User: The target is a LysM peptidoglycan-binding domain-containing protein from Fulvivirga.

Target sequence: MTTQIKSKGIRTIHIVKESESLTTIAREFYGNPSLWKHIYEANIDKIKGPNNIKTGQKLIIPNLPK

Starting nanobody, numbered sequentially: QVQLQESGGGLVQPGGSLRLSCAASGSTLIFDVMGWYRQDPGKGRELVALINDRGDTYYAGSVKGRFTISRDNAKNTVYLEMSSLKPEDTAVYYCNADLIDLGGLLYEFWGQGTQVTVSS

Co-folded model of the target and the binder:
Amino acid sequence: MTTQIKSKGIRTIHIVKESESLTTIAREFYGNPSLWKHIYEANIDKIKGPNNIKTGQKLIIPNLPK
Amino acid sequence: QVQLQESGGGLVQPGGSLRLSCAASGSTLIFDVMGWYRQDPGKGRELVALINDRGDTYYAGSVKGRFTISRDNAKNTVYLEMSSLKPEDTAVYYCNADLIDLGGLLYEFWGQGTQVTVSS
Repeated sequence: MTTQIKSKGIRTIHIVKESESLTTIAREFYGNPSLWKHIYEANIDKIKGPNNIKTGQKLIIPNLPK
Repeated sequence: QVQLQESGGGLVQPGGSLRLSCAASGSTLIFDVMGWYRQDPGKGRELVALINDRGDTYYAGSVKGRFTISRDNAKNTVYLEMSSLKPEDTAVYYCNADLIDLGGLLYEFWGQGTQVTVSS
């Protein structure tokens, strides 16, 4: 547990487009819609539930551990 | 230290055009998101437009089709081309930018604002 606050790293910031969901965004960035929870957890202070993203919202897209 | 400086505001008649610019200084890194917000007196700031470092854009419904956001990464500058201006576009326009540093930390910056007034 030597990892500090920036250990997950931030890959980019995504601007939510019309009709997107966390799963479609995970498909875009990770090639795998099942990885949506990583995006959700990185934005937990902004998103009250996994279905509550809004068009124009800025979402942190974390780097994934290998 | 990072500073954002807006320019290009002013007085214009309805139907007119303006181009806002926001130049960033104090960073050699490309900002991950840049954008424009506006604020009427006595109201909160409203998002107008965003652009990320991949060229994806967002526009508020009230400006879509009339405003165009763009950026020049070599100059660390974001632009807002405003056309078909209406009195309801009158506001102070603020530049905003997000930066992920080399350590993966996220920072947010704001400009001081530039006044746009649309009036006959």

The structures and binding effects discussed here may be plausible, but all are computed and none measured.

The first variant is G104S+L106Y, in CDR3. G104 grazes the target's I10, and L106 packs against its I10, I13 and I60. What happens?

Advisor: Predicted binding is essentially unchanged, so the starting design remains the parent. S104 forms a backbone hydrogen bond with target I10, while Y106 gains target K6 but loses I60. These changes may offset each other.

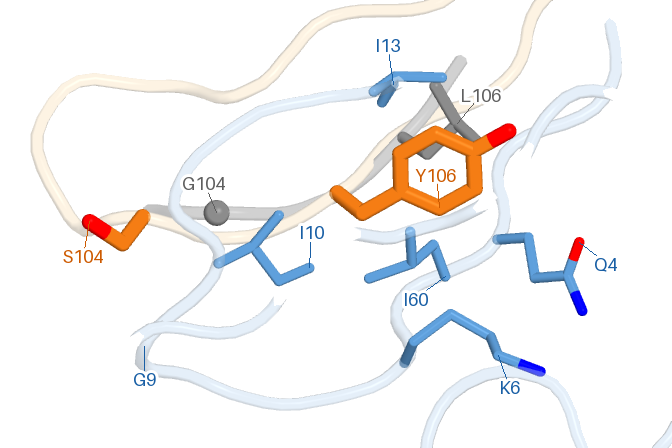
G104S and L106Y near target K6, I10, I13 and I60, with old side chains gray, new ones orange and target residues blue. Each close-up shows one of several predicted models, with close polar atoms joined by dashes; the text goes by what most predictions agree on, which may be fewer bonds.

User: What about D56W+G103H+L106M? D56 in CDR2 forms a salt bridge with target K17, G103 has no lasting contact, and L106 lies against the target's isoleucines.

Advisor: It scores below the parent. M106 keeps those hydrophobic contacts and H103 just brushes target G9. W56 rests against target K17 but cannot pair with its charge, a possible cause.

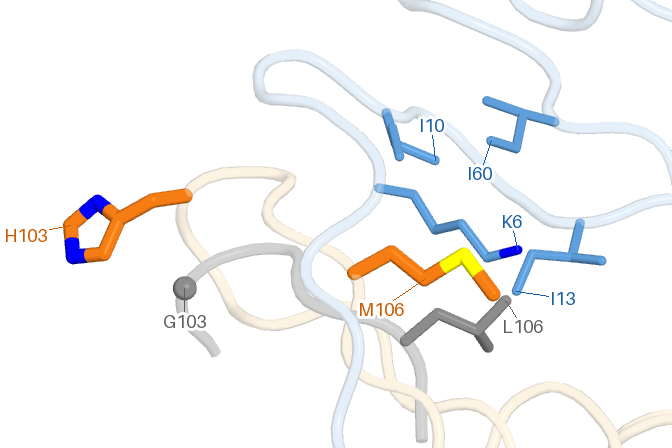
L106M and G103H with target K6, I10, I13 and I60.

User: And L50F+D53G+D98Q? L50 in CDR2 contacts target I15 and K58, D53 has no stable partner, and D98 in CDR3 forms a salt bridge with that K58.

Advisor: Predicted binding is sharply reduced. No reliable pose emerges, so crowding by phenylalanine and loss of the salt bridge are only guesses.

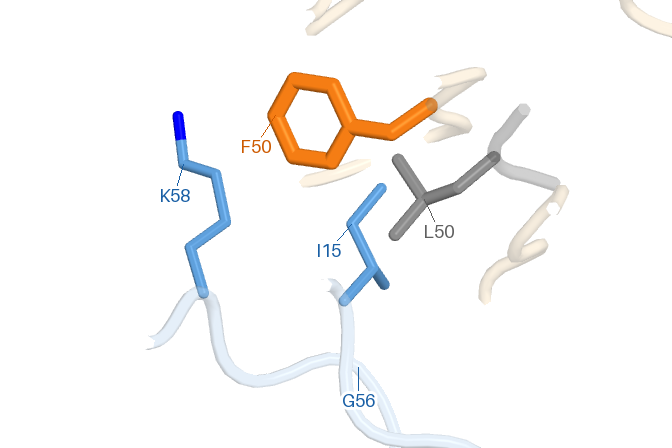
L50F with target I15, G56 and K58.

User: Next is Y58D+G104T+E108D. The binder's Y58, in CDR2, rests on target T55 and G56, while G104 and E108 skim target I10 and K58, respectively.

Advisor: This comes out far behind in the prediction. The binding pose is too uncertain to show which substitution is responsible.

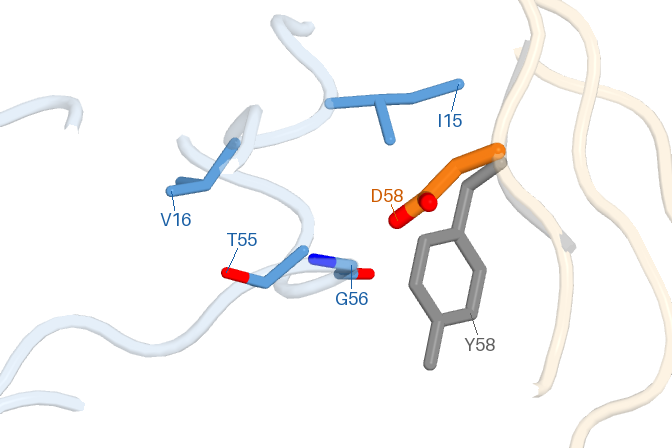
Y58D laid onto the parent's pose, near target I15, T55 and G56.

User: How does D32N+G104S+L106Y fare? D32 in CDR1 lightly touches target T12 and I13, G104 grazes target I10, and L106 meets the isoleucines.

Advisor: Predicted binding is improved, and this becomes the parent. S104 makes backbone hydrogen bonds with target G9 and I10, plus a hydrogen bond to N63. Y106 pairs its backbone with target K6 and S7 while covering I10, I13 and I60. Only D32N separates this from the first variant, so it makes the difference in this background. N32 itself hardly touches the target, suggesting an indirect effect on how CDR3 sits.

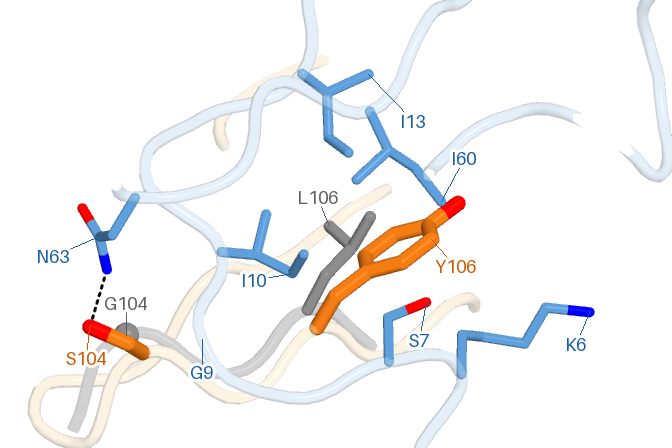
L106Y and G104S, with the old binder laid onto the new pose, near target K6, S7, G9, I10 and N63.

User: What of Y58F+Y107N+E108D? Y58 lies on target T55 and G56, Y107 on target I5, and E108 now forms salt bridges with target K6 and K58.

Advisor: It is much less likely to bind, by the model. F58 preserves the tyrosine's contacts, but N107 turns to target Q4, D108 trades its salt bridges for target T3, and S104 loses its hydrogen bonds. The damage probably lies in CDR3.

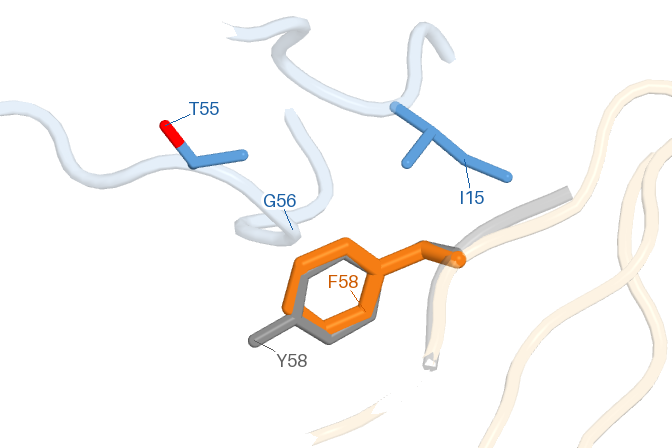
Y58F with target I15, T55 and G56.

User: And Y58A+D98N+Y107R? Y58 and Y107 have those same contacts, and D98 pairs with target K58.

Advisor: The variant scores far below the parent. A58 and R107 scarcely reach the target, and S104 loses its backbone bonds. N98 hydrogen-bonds to target K58 but lacks a charge. Weaker packing and weaker electrostatic attraction could both contribute.

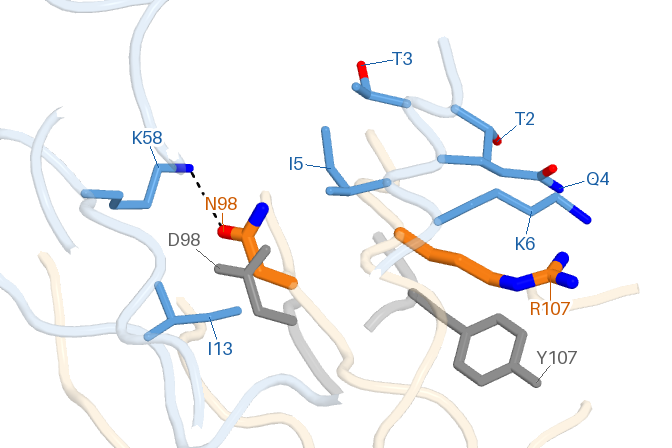
D98N and Y107R with target Q4, I5, K6 and K58.

User: Consider Y58L+S104V+E108Q. Y58 contacts target T55 and G56, S104 bonds to target G9, I10 and N63, and E108 bridges target K6 and K58.

Advisor: It comes out about level in the prediction, and the parent stays. Q108 loses the salt bridges, but L58 adds target I15, V104 makes a backbone bond with target S7, and G103 takes over the bond to I10. New contacts apparently compensate, so neither S104 nor E108 looks indispensable.

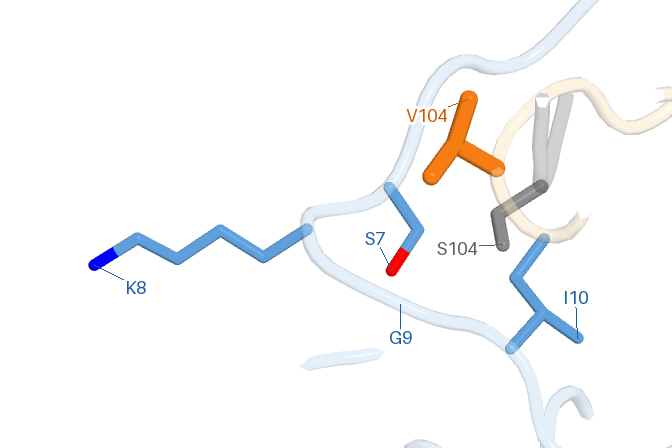
S104V, with the old binder laid onto the new pose, near target S7, K8, G9 and I10.

User: What about L50E+Y58Q+S104I? L50 sits against target I15 and K58, Y58 against T55 and G56, and S104 along the target's G9 and I10.

Advisor: Predicted binding is greatly reduced, with no dependable pose. Placing a charged glutamate against hydrophobic target I15 could be costly, but there are no contacts to confirm that.

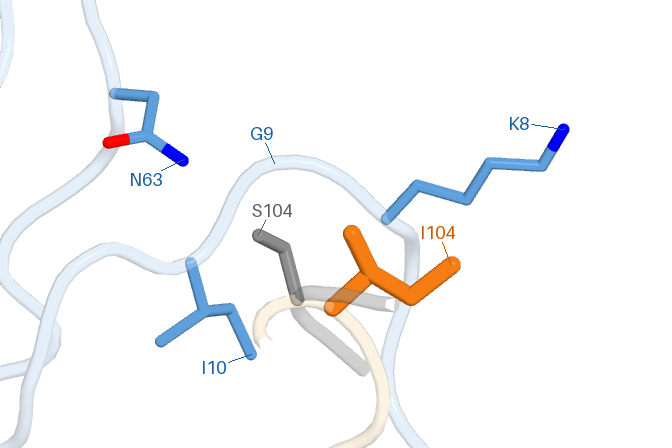
S104I with target K8, G9, I10 and N63.

User: Then I100F+S104A+Y106I? I100 in CDR3 packs against target I10, T12 and I13. S104 bonds to target G9, I10 and N63, and Y106 spans target K6, S7 and the isoleucines.

Advisor: This falls far behind in the prediction. The pose moves, and although F100 and I106 keep the hydrophobic contacts, positions 104 and 106 lose their hydrogen bonds. Covering the target's isoleucines seems insufficient on its own.

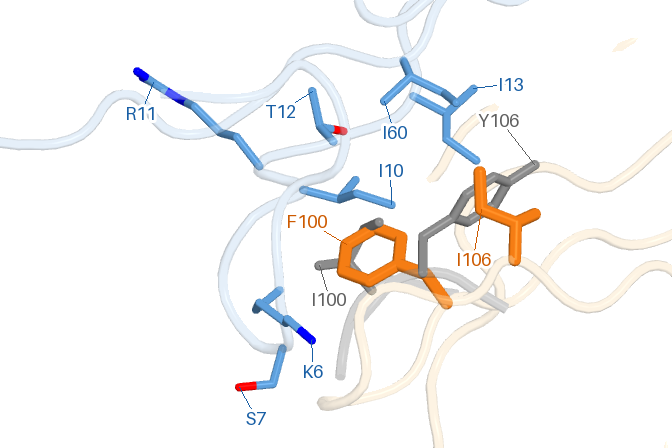
Y106I and I100F with target K6, S7, I10, T12, I13 and I60.

User: And Y58W+Y107L+E108D? Y58 touches target T55 and G56, Y107 touches I5, and E108 pairs with target K6 and K58.

Advisor: By the model, binding is far less likely. The binder shifts, and W58 gains target I15 and a hydrogen bond to T55. However, L107 and D108 only skim the target's N-terminus, and S104 loses its hydrogen bonds. As with Y58F+Y107N+E108D, a loosened CDR3 is the likely problem.

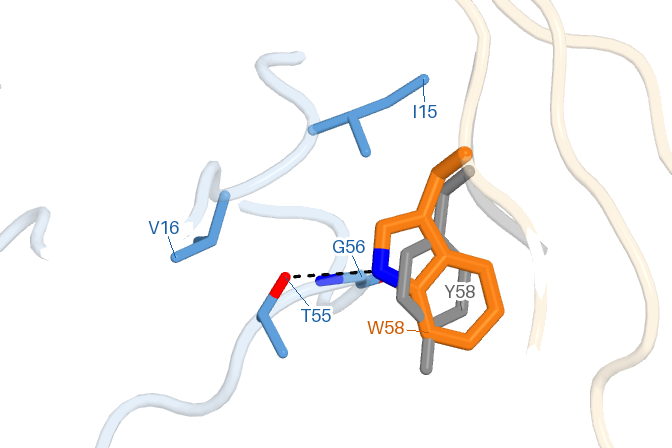
Y58W with target I15, V16, T55 and G56.

User: How about N96A+I100Y+S104G? N96 hydrogen-bonds to target K58, I100 meets target I10, T12 and I13, and S104 bonds to G9, I10 and N63 there.

Advisor: It scores below the parent. In an altered pose, A96 and G104 have no steady partners, and Y100 lies against target R11, I13 and I60. The larger ring may displace the loop, though the lost hydrogen bonds could matter as much.

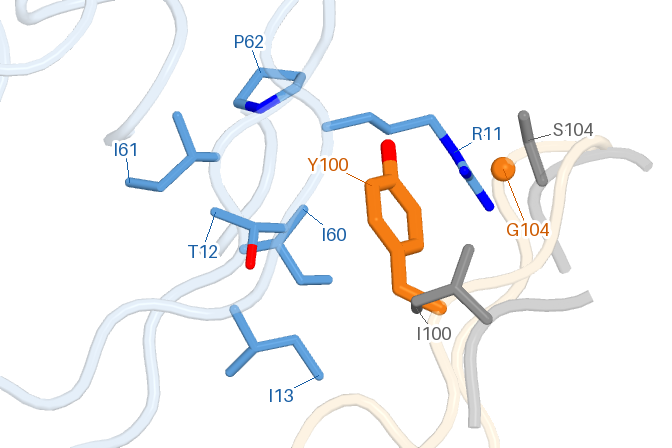
I100Y and S104G, with the old binder laid onto the new pose, near target R11, I13 and I60.

User: What does D56E+L105D do? In this parent D56 only just reaches target K17, and L105 leans on target K8.

Advisor: It comes out ahead in the prediction and becomes the parent. E56 forms a salt bridge with target K17, plausibly thanks to its longer side chain, while D105 contacts target I5. Extra negative charge may also suit this lysine-rich surface, but neither substitution is tested alone.

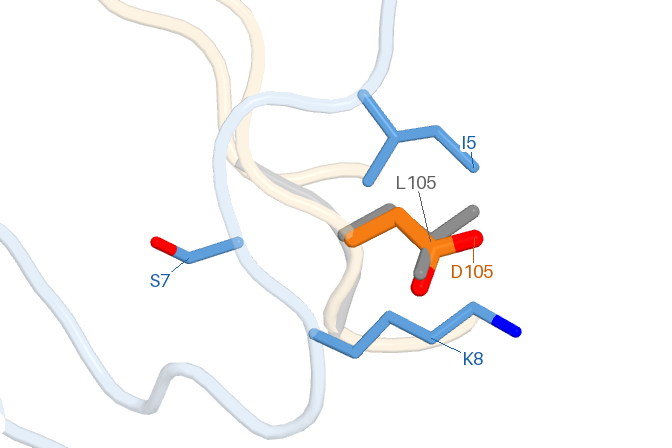
L105D with target I5, S7 and K8.

User: Next, Y58P+D105A+Y106W. Y58 rests on target T55 and G56, D105 on I5, and Y106 on target K6, S7 and the isoleucines.

Advisor: Predicted binding is heavily reduced. The pose changes, with P58 on target I15 and A105 barely engaged. W106 reaches target K46 and K58, and its backbone pairs with I5 instead of K6 and S7. The bulkier ring may push CDR3 out of register.

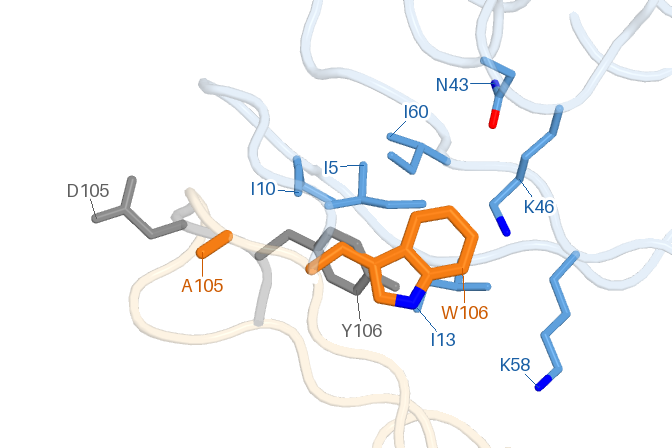
Y106W and D105A with target I5, I13, K46, K58 and I60.

User: And N32R+T57P+Y58T? N32 grazes target T12, T57 has no persistent contact, and Y58 lies on target T55 and G56.

Advisor: This is more likely to bind, by the model, and is the new parent. T58 packs against target I15, and framework L47 now meets target G56. R32 only brushes target R11 and T12, and P57 has no steady partner. Proline might stiffen CDR2, but the contacts do not clearly explain the gain.

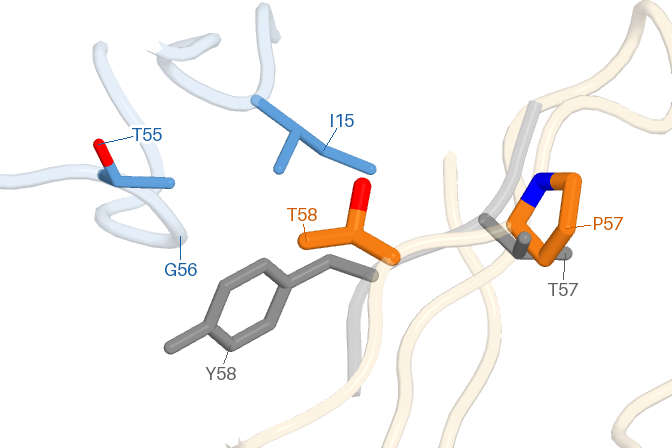
Y58T and T57P with target I15, T55 and G56.

User: What about T58Q+D98Q? T58 contacts target I15, while D98 touches target I13 and forms the salt bridge with K58.

Advisor: It scores well below the parent. Q58 keeps target I15 and adds G56. Q98 offers target K58 only a neutral hydrogen bond, and E108 loses its salt bridge to target K6. The missing charge pairs are the likelier cause.

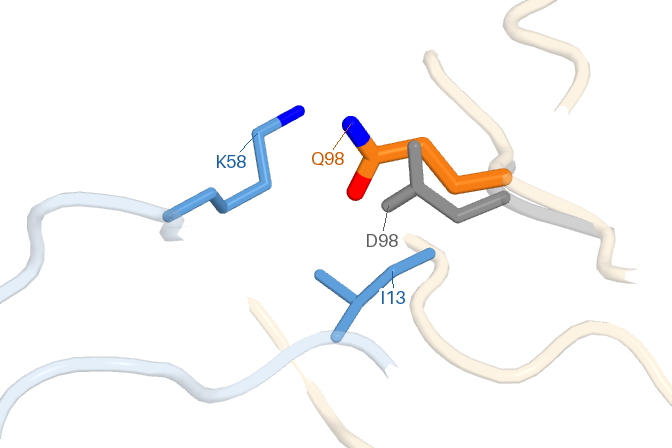
D98Q with target I13 and K58.

User: How does V33L+D98Y+Y106L compare? V33 in CDR1 packs against target I13 and I15, D98 pairs with target K58, and Y106 covers target K6, S7 and the isoleucines.

Advisor: Binding becomes much less likely in the model. L33 adds target K58, and L106 keeps its backbone bonds but leaves target I13. Y98 hydrogen-bonds to target K58, which loses its salt bridges to both positions 98 and 108. That lysine again appears to prefer an acidic partner.

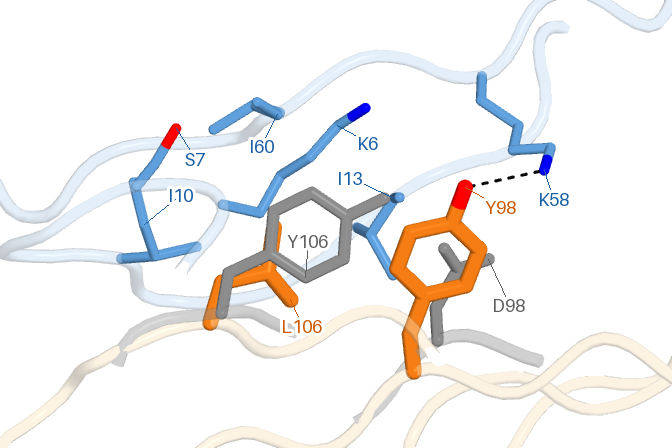
Y106L and D98Y with target K6, S7, I10, I13 and K58.

User: And V33L+D105S+Y106L? V33 and Y106 start from those same contacts, and D105 touches target I5.

Advisor: The prediction puts it far behind. L33 again reaches target K58, but S105 disengages, L106 retains only target I10 and I60, and Y107 comes off target T3 and I5. D98 is still present, so the shared V33L and Y106L may carry a cost of their own.

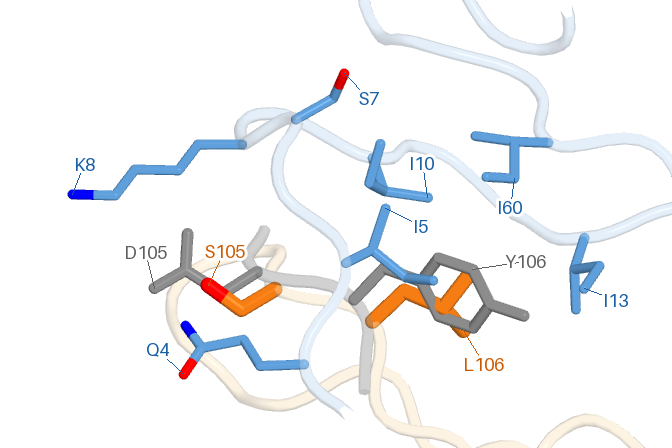
Y106L and D105S with target I5, S7, I10, I13 and I60.

User: Which design is best overall, and what does this target want?

Advisor: The best is the parent formed by N32R+T57P+Y58T. It carries D32R+D56E+T57P+Y58T+G104S+L105D+L106Y relative to the start and has greatly improved predicted binding, with a confidently modelled interface.

Final sequence: QVQLQESGGGLVQPGGSLRLSCAASGSTLIFRVMGWYRQDPGKGRELVALINDRGEPTYAGSVKGRFTISRDNAKNTVYLEMSSLKPEDTAVYYCNADLIDLGSDYYEFWGQGTQVTVSS

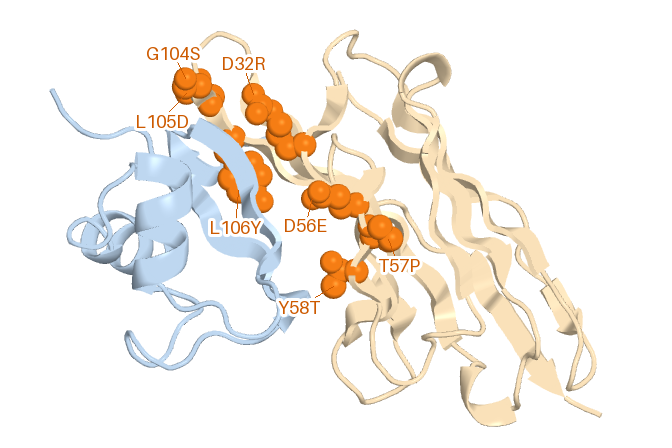
The final complex, with the target pale blue, the binder pale orange and side chains that differ from the start as orange spheres.

The predictions favor moderately sized hydrophobic residues at binder positions 33, 50 and 100, against target I10, I13 and I15. They favor aspartate at 98, which joins N96 and E108 around target K58. Along CDR3, S104 and Y106 pair backbones with target K6, S7, G9 and I10, while Y106 also covers the isoleucines and Y107 lies on target T3, Q4 and I5.

Position 58 is more accommodating, with leucine or threonine able to meet target I15. Acidic residues at 56 and 105 and a non-acidic one at 32 accompany predicted gains, though their roles are less clear.

The predictions argue against removing the charge at 98, replacing Y106 or Y107 in the improved loop, shortening E108 to aspartate, changing L50, or enlarging V33 or I100. Each of these appears only alongside other substitutions, so their individual costs remain inferences.